# Fitting a nanobody to the PRD domain of ManR

The starting design is a 122-residue nanobody with no reliably predicted position on its target, a PRD domain of the transcriptional regulator ManR from Bacillus subtilis. All structures and binding outcomes here are computed rather than measured.

Target sequence: KFLHYEVDFVTKEIKSLQKKHSLYFTDETFESLLLHTLLMVRRIKMKQPISLSPKEMAAVKKKKEYQWTFACLQRLEPVFAIRFPEEEAVYLTLHILGGKVRYPLQ

Starting nanobody: QLQLVESGGGLVQAGGSLRLSCTASGFGYMMGWFRQGPGKEREFVASIGRKDGRTYYADSVKGRFTISRDNAKNTLYLQMNSLKSEDTAVYYCATQLLDLPFPFNPEVYIYWGKGTRVTVSS

Predicted complex (target, then binder):
């Protein structure tokens, strides 16, 4: 279970990311991204972050979406009193890349 | 470092069949086949969820190709029937190590094999 303020803060950060970079997420993608961000916090607090090699991360870290994601996660660090590893930032970046809608409705 | 090795490619007459295999040291949440034809971009062919067995197919191969897996052997299969010349491509095995709900999108597949060539002659 997640506390209301945790959900609210992550929600605000995702919406800010969308506005700042003109990203379109379906409702399903938004909810999935919210859930995966909260689950990432739990993995980090349980000292069970994901493991990726530098080679696995290199291509993703070159994407502009990685920089956006990293900045977003830095703002979440004080809310959850954690430090986000680069591996988790790569994971969330892949989620954003996979889920964004490239062409808005006409 | 996870490695995927494809096999089973070759030369086959149109209308024929081939079965591709991909052996890995492990698979993640989604296991998939992609292909790249001459002068074309890499495209999605089929994928299967490792745990739930849910399958996804490109429209161009529905009804002709069947993806399956043997989790105990860490092996992914692609049965290709009723082959057409447009199926000529290098076929790649790939996996999503992470639980990402984007079975079609190659950007979320982190691990890739070197590919196996399939040539379909008329």
């Amino acid at each position: 279970k997640f506390l209301h303020y945790e959900v609210d803060f992550v929600t605000k950060e995702i919406k800010s990311l969308q506005k700042k970079h003109s990203l379109y997420f379906t409702d399903e993608t938004f909810e999935s991204l919210l859930l995966h961000t909260l689950l990432m916090v739990r993995r980090i607090k349980m000292k069970q972050p994901i493991s990726l090699s530098p080679k696995e991360m290199a291509a993703v870290k070159k994407k502009k979406e990685y920089q956006w994601t990293f900045a977003c996660l830095q703002r979440l660090e004080p809310v959850f009193a954690i430090r986000f590893p680069e591996e988790e930032a790569v994971y969330l970046t892949l989620h954003i890349l996979g889920g964004k809608v490239r062409y808005p409705l006409q | 470092q996870l490695q995927l090795v494809e096999s089973g490619g070759g030369l086959v007459q149109a209308g024929g069949s081939l079965r591709l295999s991909c052996t890995a040291s492990g698979f993640g949440y989604m296991m998939g086949w992609f292909r790249q034809g001459p002068g074309k971009e890499r495209e999605f062919v089929a994928s299967i969820g490792r745990k739930d067995g849910r399958t996804y197919y490109a429209d161009s191969v529905k009804g002709r190709f069947t993806i399956s897996r043997d989790n105990a052997k860490n092996t992914l299969y692609l049965q290709m029937n009723s082959l057409k010349s447009e199926d000529t491509a290098v076929y790649y095995c790939a996996t999503q190590l992470l639980d990402l709900p984007f079975p079609f999108n190659p950007e979320v597949y982190i691990y890739w094999g070197k590919g196996t060539r399939v040539t379909v002659s008329s």

Numbering runs sequentially along each chain, without an antibody scheme, and residues belong to the nanobody unless marked as the target's. Each round modifies the baseline, the best design so far.

## The third binding loop

Problem 1. Does tyrosine in place of Phe102 improve predicted binding?

Solution. No, it is neither better nor worse. The substitution adds a hydroxyl to a ring midway along the loop, but the nanobody still finds no definite position.

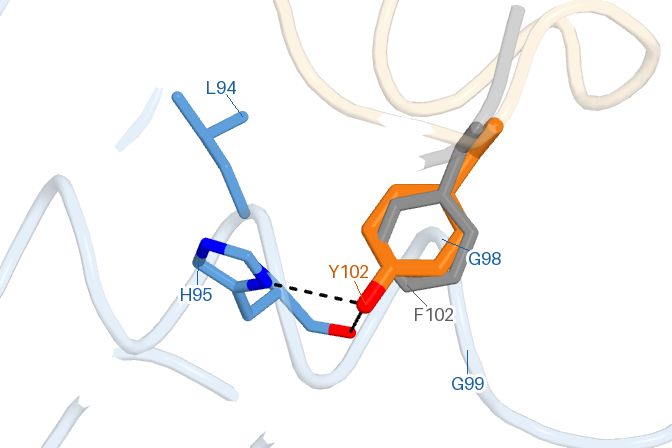
Tyrosine in place of Phe102, with the old side chain gray, the new one orange, and target Leu94, His95, Gly98 and Gly99 blue. The close-ups each come from a single predicted structure, whose polar contacts are dashed; a bond that most other predictions lack is treated as absent in the text.

Problem 2. Is predicted binding preserved, improved or reduced with glycine in place of Ile110?

Solution. It stays equally poor. Removing this branched side chain near the loop's end adds flexibility without settling the complex.

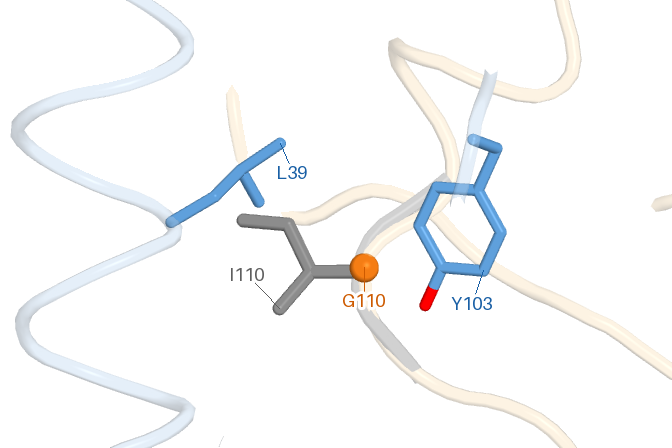
Glycine in place of Ile110, with target Leu39 and Tyr103 and the old binder overlaid on the new pose.

Problem 3. Do threonine in place of Leu98, leucine in place of Phe102 and asparagine in place of Glu107 improve on the baseline?

Solution. No, the prediction is on par. The loop trades away hydrophobic bulk, a ring and a charge, and its placement remains uncertain.

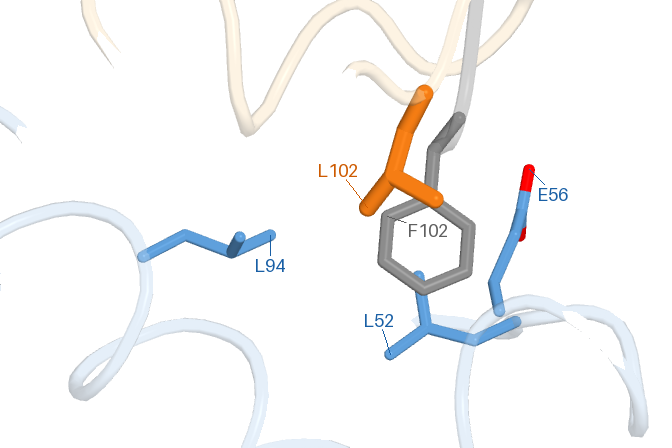
Leucine in place of Phe102, with target Leu52, Glu56 and Leu94 and the old binder overlaid on the new pose.

Problem 4. Should threonine in place of Phe102 be avoided?

Solution. Not necessarily; its computed effect is neutral. With a baseline this poor, however, a tie says little about whether a small polar residue suits the position.

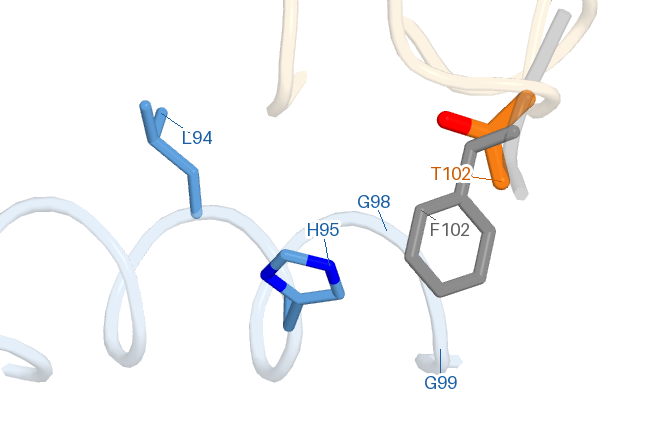
Threonine in place of Phe102, with target Leu94, His95, Gly98 and Gly99.

Problem 5. Are phenylalanine in place of both Leu97 and Asp99, and glycine in place of Pro101, predicted to strengthen binding?

Solution. No, the variant appears comparable. Two added rings and a looser backbone yield no dependable contacts to interpret.

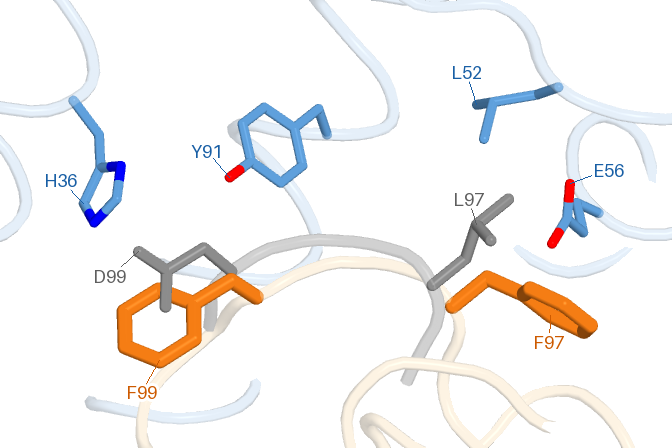
Phenylalanine in place of Leu97 and Asp99, with target His36, Leu52, Glu56 and Tyr91.

Problem 6. Does isoleucine in place of Leu98 improve modelled binding?

Solution. No, it is just as poor. Moving the side chain's branch toward the backbone leaves the docking unresolved.

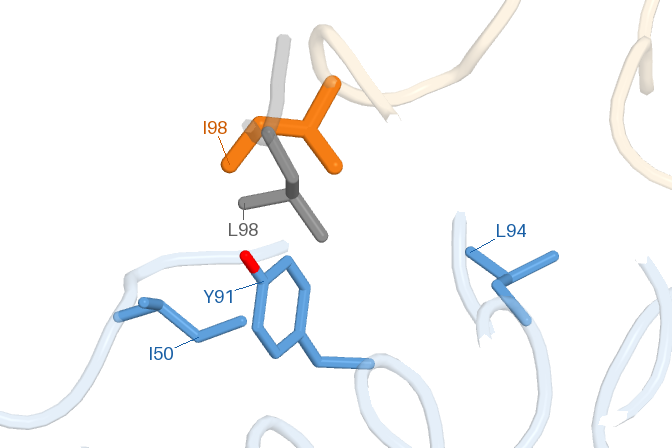
Isoleucine in place of Leu98, with target Ile50, Tyr91 and Leu94.

Problem 7. How does predicted binding respond to isoleucine in place of Pro101, aspartate in place of Glu107 and histidine in place of Tyr111?

Solution. It stays at the same low level. Freeing the backbone, shortening an acid and shrinking a ring produce no convincing complex. The starting design remains the baseline.

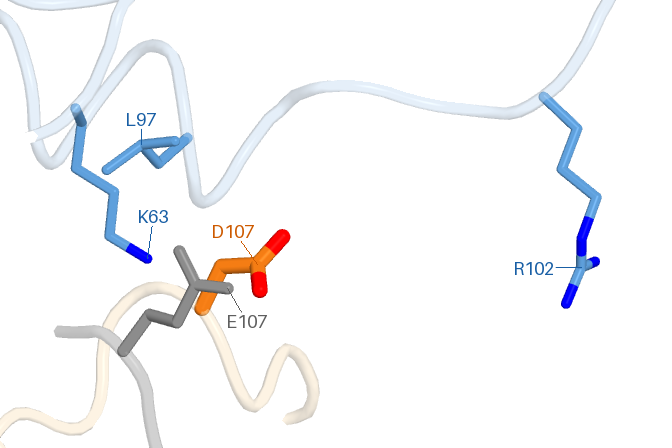
Aspartate in place of Glu107, with target Lys63, Leu97 and Arg102.

## The second and third loops

Problem 8. Do isoleucine in place of Arg54, tyrosine in place of Phe102 and leucine in place of Ile110 improve on the baseline?

Solution. Yes, predicted binding improves, and all three are carried forward. The nanobody now takes a defined position. Tyr102 lies against target His95, Gly98 and Gly99, and hydrogen-bonds to that histidine's backbone and side chain. Glycines leave a helix surface open, which plausibly makes room for a flat ring. Leu110 rests against target Glu56, Val60 and Leu94, a largely hydrophobic patch. Ile54, in the second loop, makes no lasting contact.

No single substitution earns the credit. Tyr102 alone does not help in round 1, so at least one of its companions appears necessary.

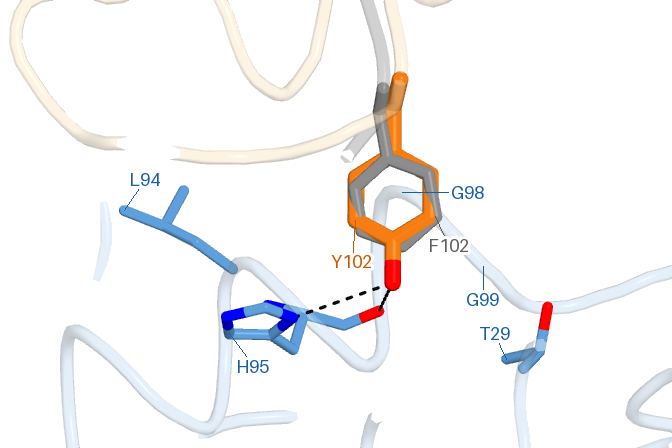
Tyrosine in place of Phe102, with target Thr29, Leu94, His95, Gly98 and Gly99.

Problem 9. Should valine in place of Leu98 be avoided?

Solution. Yes, predicted binding drops, so Leu98 stays. Leucine spans target Leu52 and Tyr91, whereas the shorter valine here touches only the tyrosine. Gains elsewhere, including a salt bridge from Glu107 to target Arg102, do not compensate. Leucine probably fills this hydrophobic space better.

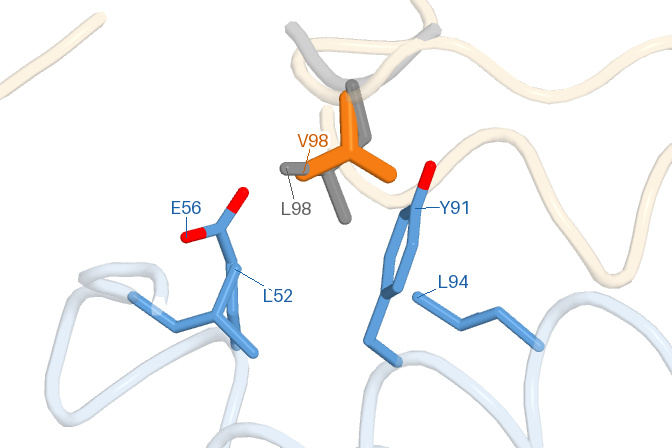
Valine in place of Leu98, with target Leu52, Glu56, Tyr91 and Leu94.

Problem 10. Is alanine in place of Lys51 predicted to strengthen binding?

Solution. No, it appears comparable, and the baseline stands. Neither residue steadily touches the target from this second-loop position, which may be why losing the charge matters little. Elsewhere, Pro101 meets target His95, and Asn105 shifts its hydrogen bond from the backbone of target Leu97 to that of target Gly98.

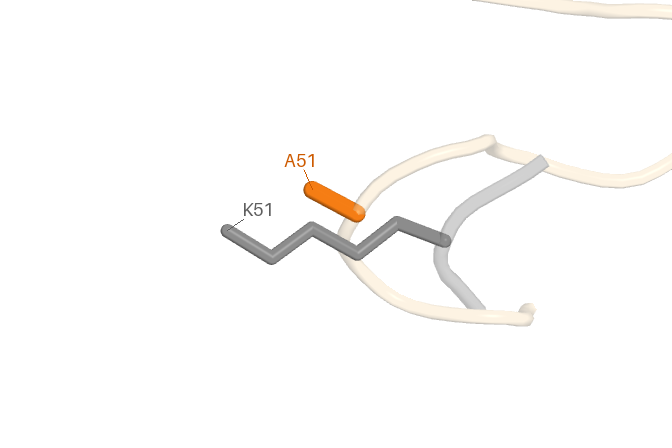
Alanine in place of Lys51, with no target residue close enough to draw.

## Along the target helix bearing His95

Problem 11. Do tyrosine in place of Asp99, tryptophan in place of Tyr102 and leucine in place of Asn105 improve predicted binding?

Solution. No, they cause a large regression and are discarded. In the baseline, the Asp99 backbone hydrogen-bonds to target Tyr91, Tyr102 to target His95, and Asn105 to the backbone of target Leu97. The variant has no reliable placement at all. Three larger side chains may crowd the helix, but their effects cannot be separated.

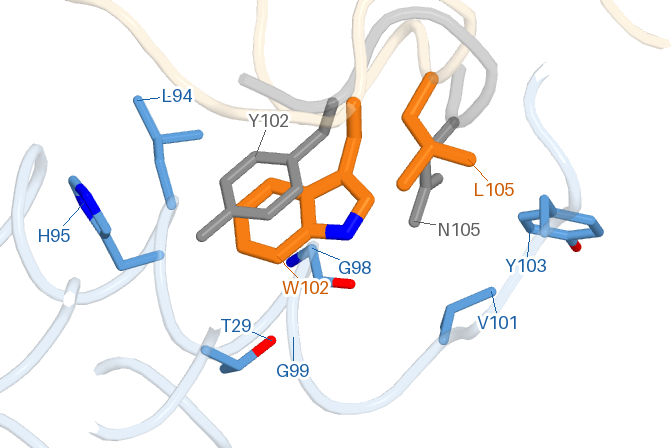
Tryptophan in place of Tyr102 and leucine in place of Asn105, with target residues including His95, Gly98, Gly99 and Val101.

Problem 12. Is predicted binding preserved, improved or reduced with phenylalanine in place of Leu100?

Solution. It is roughly preserved, and Leu100 stays. Leucine nestles among target Tyr91, Leu94 and His95, while phenylalanine meets target Ser32 instead. Leu98 exchanges target Leu52 for target Leu94, Tyr102 loses its bond to the target backbone, and Asp59 reaches target Pro104. The gains and losses seem to cancel.

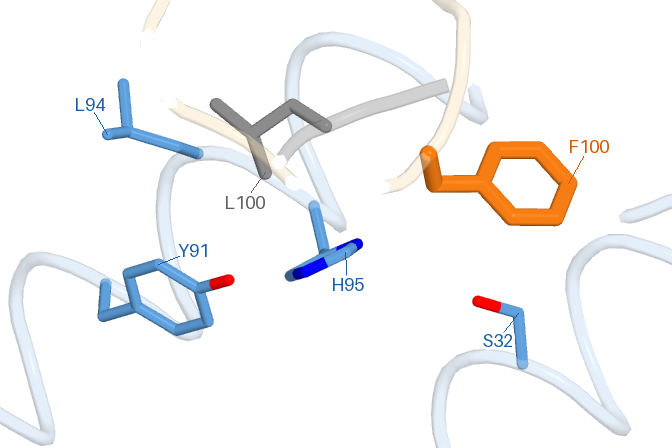
Phenylalanine in place of Leu100, with target Ser32, Tyr91, Leu94 and His95.

Problem 13. Does valine in place of Asn105 improve on the baseline?

Solution. Yes, predicted binding improves, and Val105 joins the baseline. Asparagine's hydrogen bond to the backbone of target Leu97 gives way to packing against target Gly98 and Val101. Phe104 also reaches target Tyr103, although Tyr102 loses its bond to the side chain of target His95. A compact nonpolar group may suit this surface because it sheds water more cheaply than an amide does.

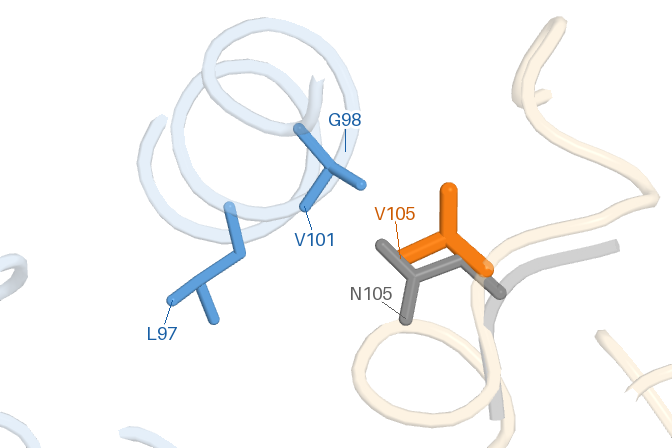
Valine in place of Asn105, with target Leu97, Gly98 and Val101.

Problem 14. Should valine in place of Tyr102 be avoided?

Solution. Yes, predicted binding falls sharply, so Tyr102 stays. Tyrosine covers target His95, Gly98 and Gly99 and bonds to the histidine's backbone. With valine, the whole nanobody loses its defined position. The tyrosine seems to be an anchor, though this round cannot distinguish the ring's contribution from the hydroxyl's.

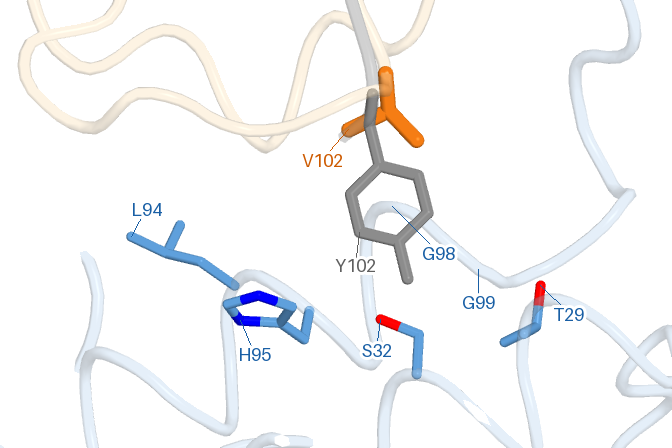
Valine in place of Tyr102, with target residues including Leu94, His95, Gly98 and Gly99.

## The flanks of the third loop

Problem 15. Are valine in place of Leu98, arginine in place of Phe104 and asparagine in place of Val105 predicted to strengthen binding?

Solution. No, modelled binding is far weaker, and the baseline is kept. Phe104 leans on target Tyr103 and Leu105, whereas arginine finds no steady partner. Asn105 replaces valine's packing with a hydrogen bond to the backbone of target Gly98. Val108 loses target Leu97, and Leu110 loses target Val60 and Leu94.

Val98 keeps both of leucine's partners this time, so its contacts do not explain the drop. Still, rounds 9 and 13 disfavor Val98 and Asn105 individually, so Arg104 cannot take sole blame.

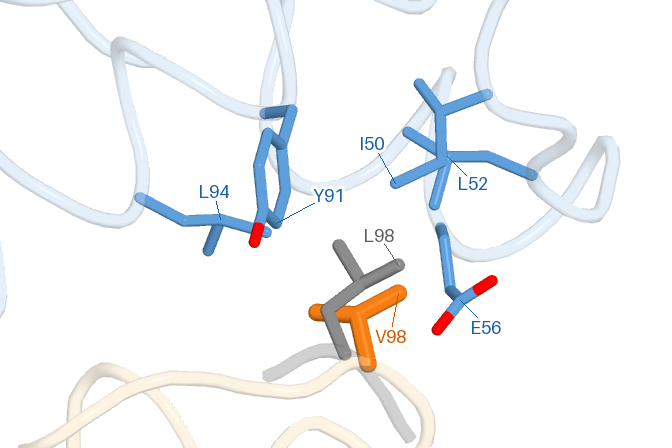
Valine in place of Leu98, with target Ile50, Leu52, Glu56, Tyr91 and Leu94.

Problem 16. Does valine in place of Leu97 improve predicted binding?

Solution. Yes, and Val97 is kept. Leucine only grazes target Glu56, while valine sits against it. Tyr111 gains a hydrogen bond to the same glutamate, Glu107 forms a salt bridge with target Arg102, and Tyr102 regains its bond to the side chain of target His95. Meanwhile, Phe104 loses target Tyr103 and Val105 loses target Val101. The shorter side chain may let the loop settle into better polar contacts.

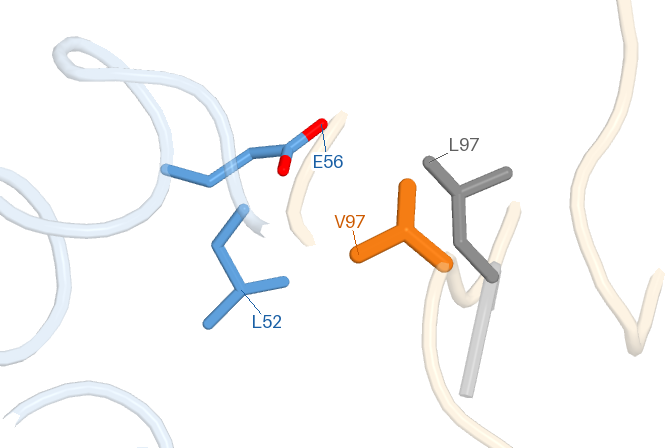
Valine in place of Leu97, with target Leu52 and Glu56.

## The whole interface

The best design comes from round 16 and carries Ile54, Val97, Tyr102, Val105 and Leu110. Its predicted binding is far better than the starting design's, and its interface is modelled with moderate confidence.

Final nanobody: QLQLVESGGGLVQAGGSLRLSCTASGFGYMMGWFRQGPGKEREFVASIGRKDGITYYADSVKGRFTISRDNAKNTLYLQMNSLKSEDTAVYYCATQVLDLPYPFVPEVYLYWGKGTRVTVSS

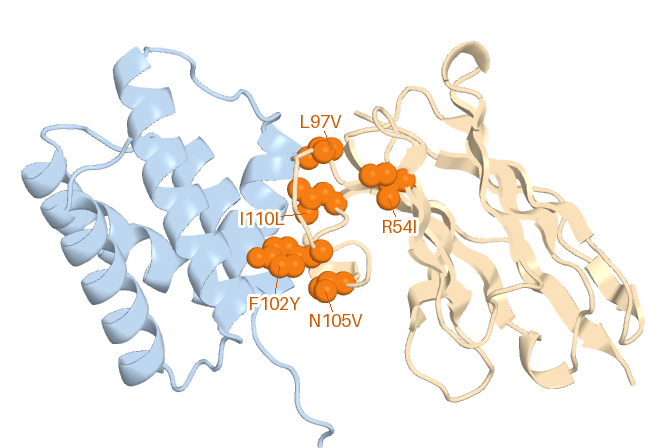
The final complex, with the target pale blue, the nanobody pale orange and side chains that differ from the start as orange spheres.

The predictions favor a third loop that lays mostly nonpolar side chains along the target helix from Tyr91 to Gly99. They favor tyrosine at 102, covering the target's glycines and hydrogen-bonding to its His95, and compact valines at 97 and 105. Leucines at 98, 100 and 110 cover target Leu52, Val60, Tyr91 and Leu94 between them, with Pro101 and Val108 adding packing along the helix. Polar links run from the Asp99 backbone to target Tyr91, from Glu107 to target Arg102, and from Tyr111 to target Ser53 and Glu56, though none of these three residues is tested alone.

The predictions disfavor valine at 98 or 102 and a return to asparagine at 105. Bulkier residues at 99, 102 and 105, and arginine at 104, are suspect but are tested only in combinations. Alanine at 51 and phenylalanine at 100 bring no predicted gain.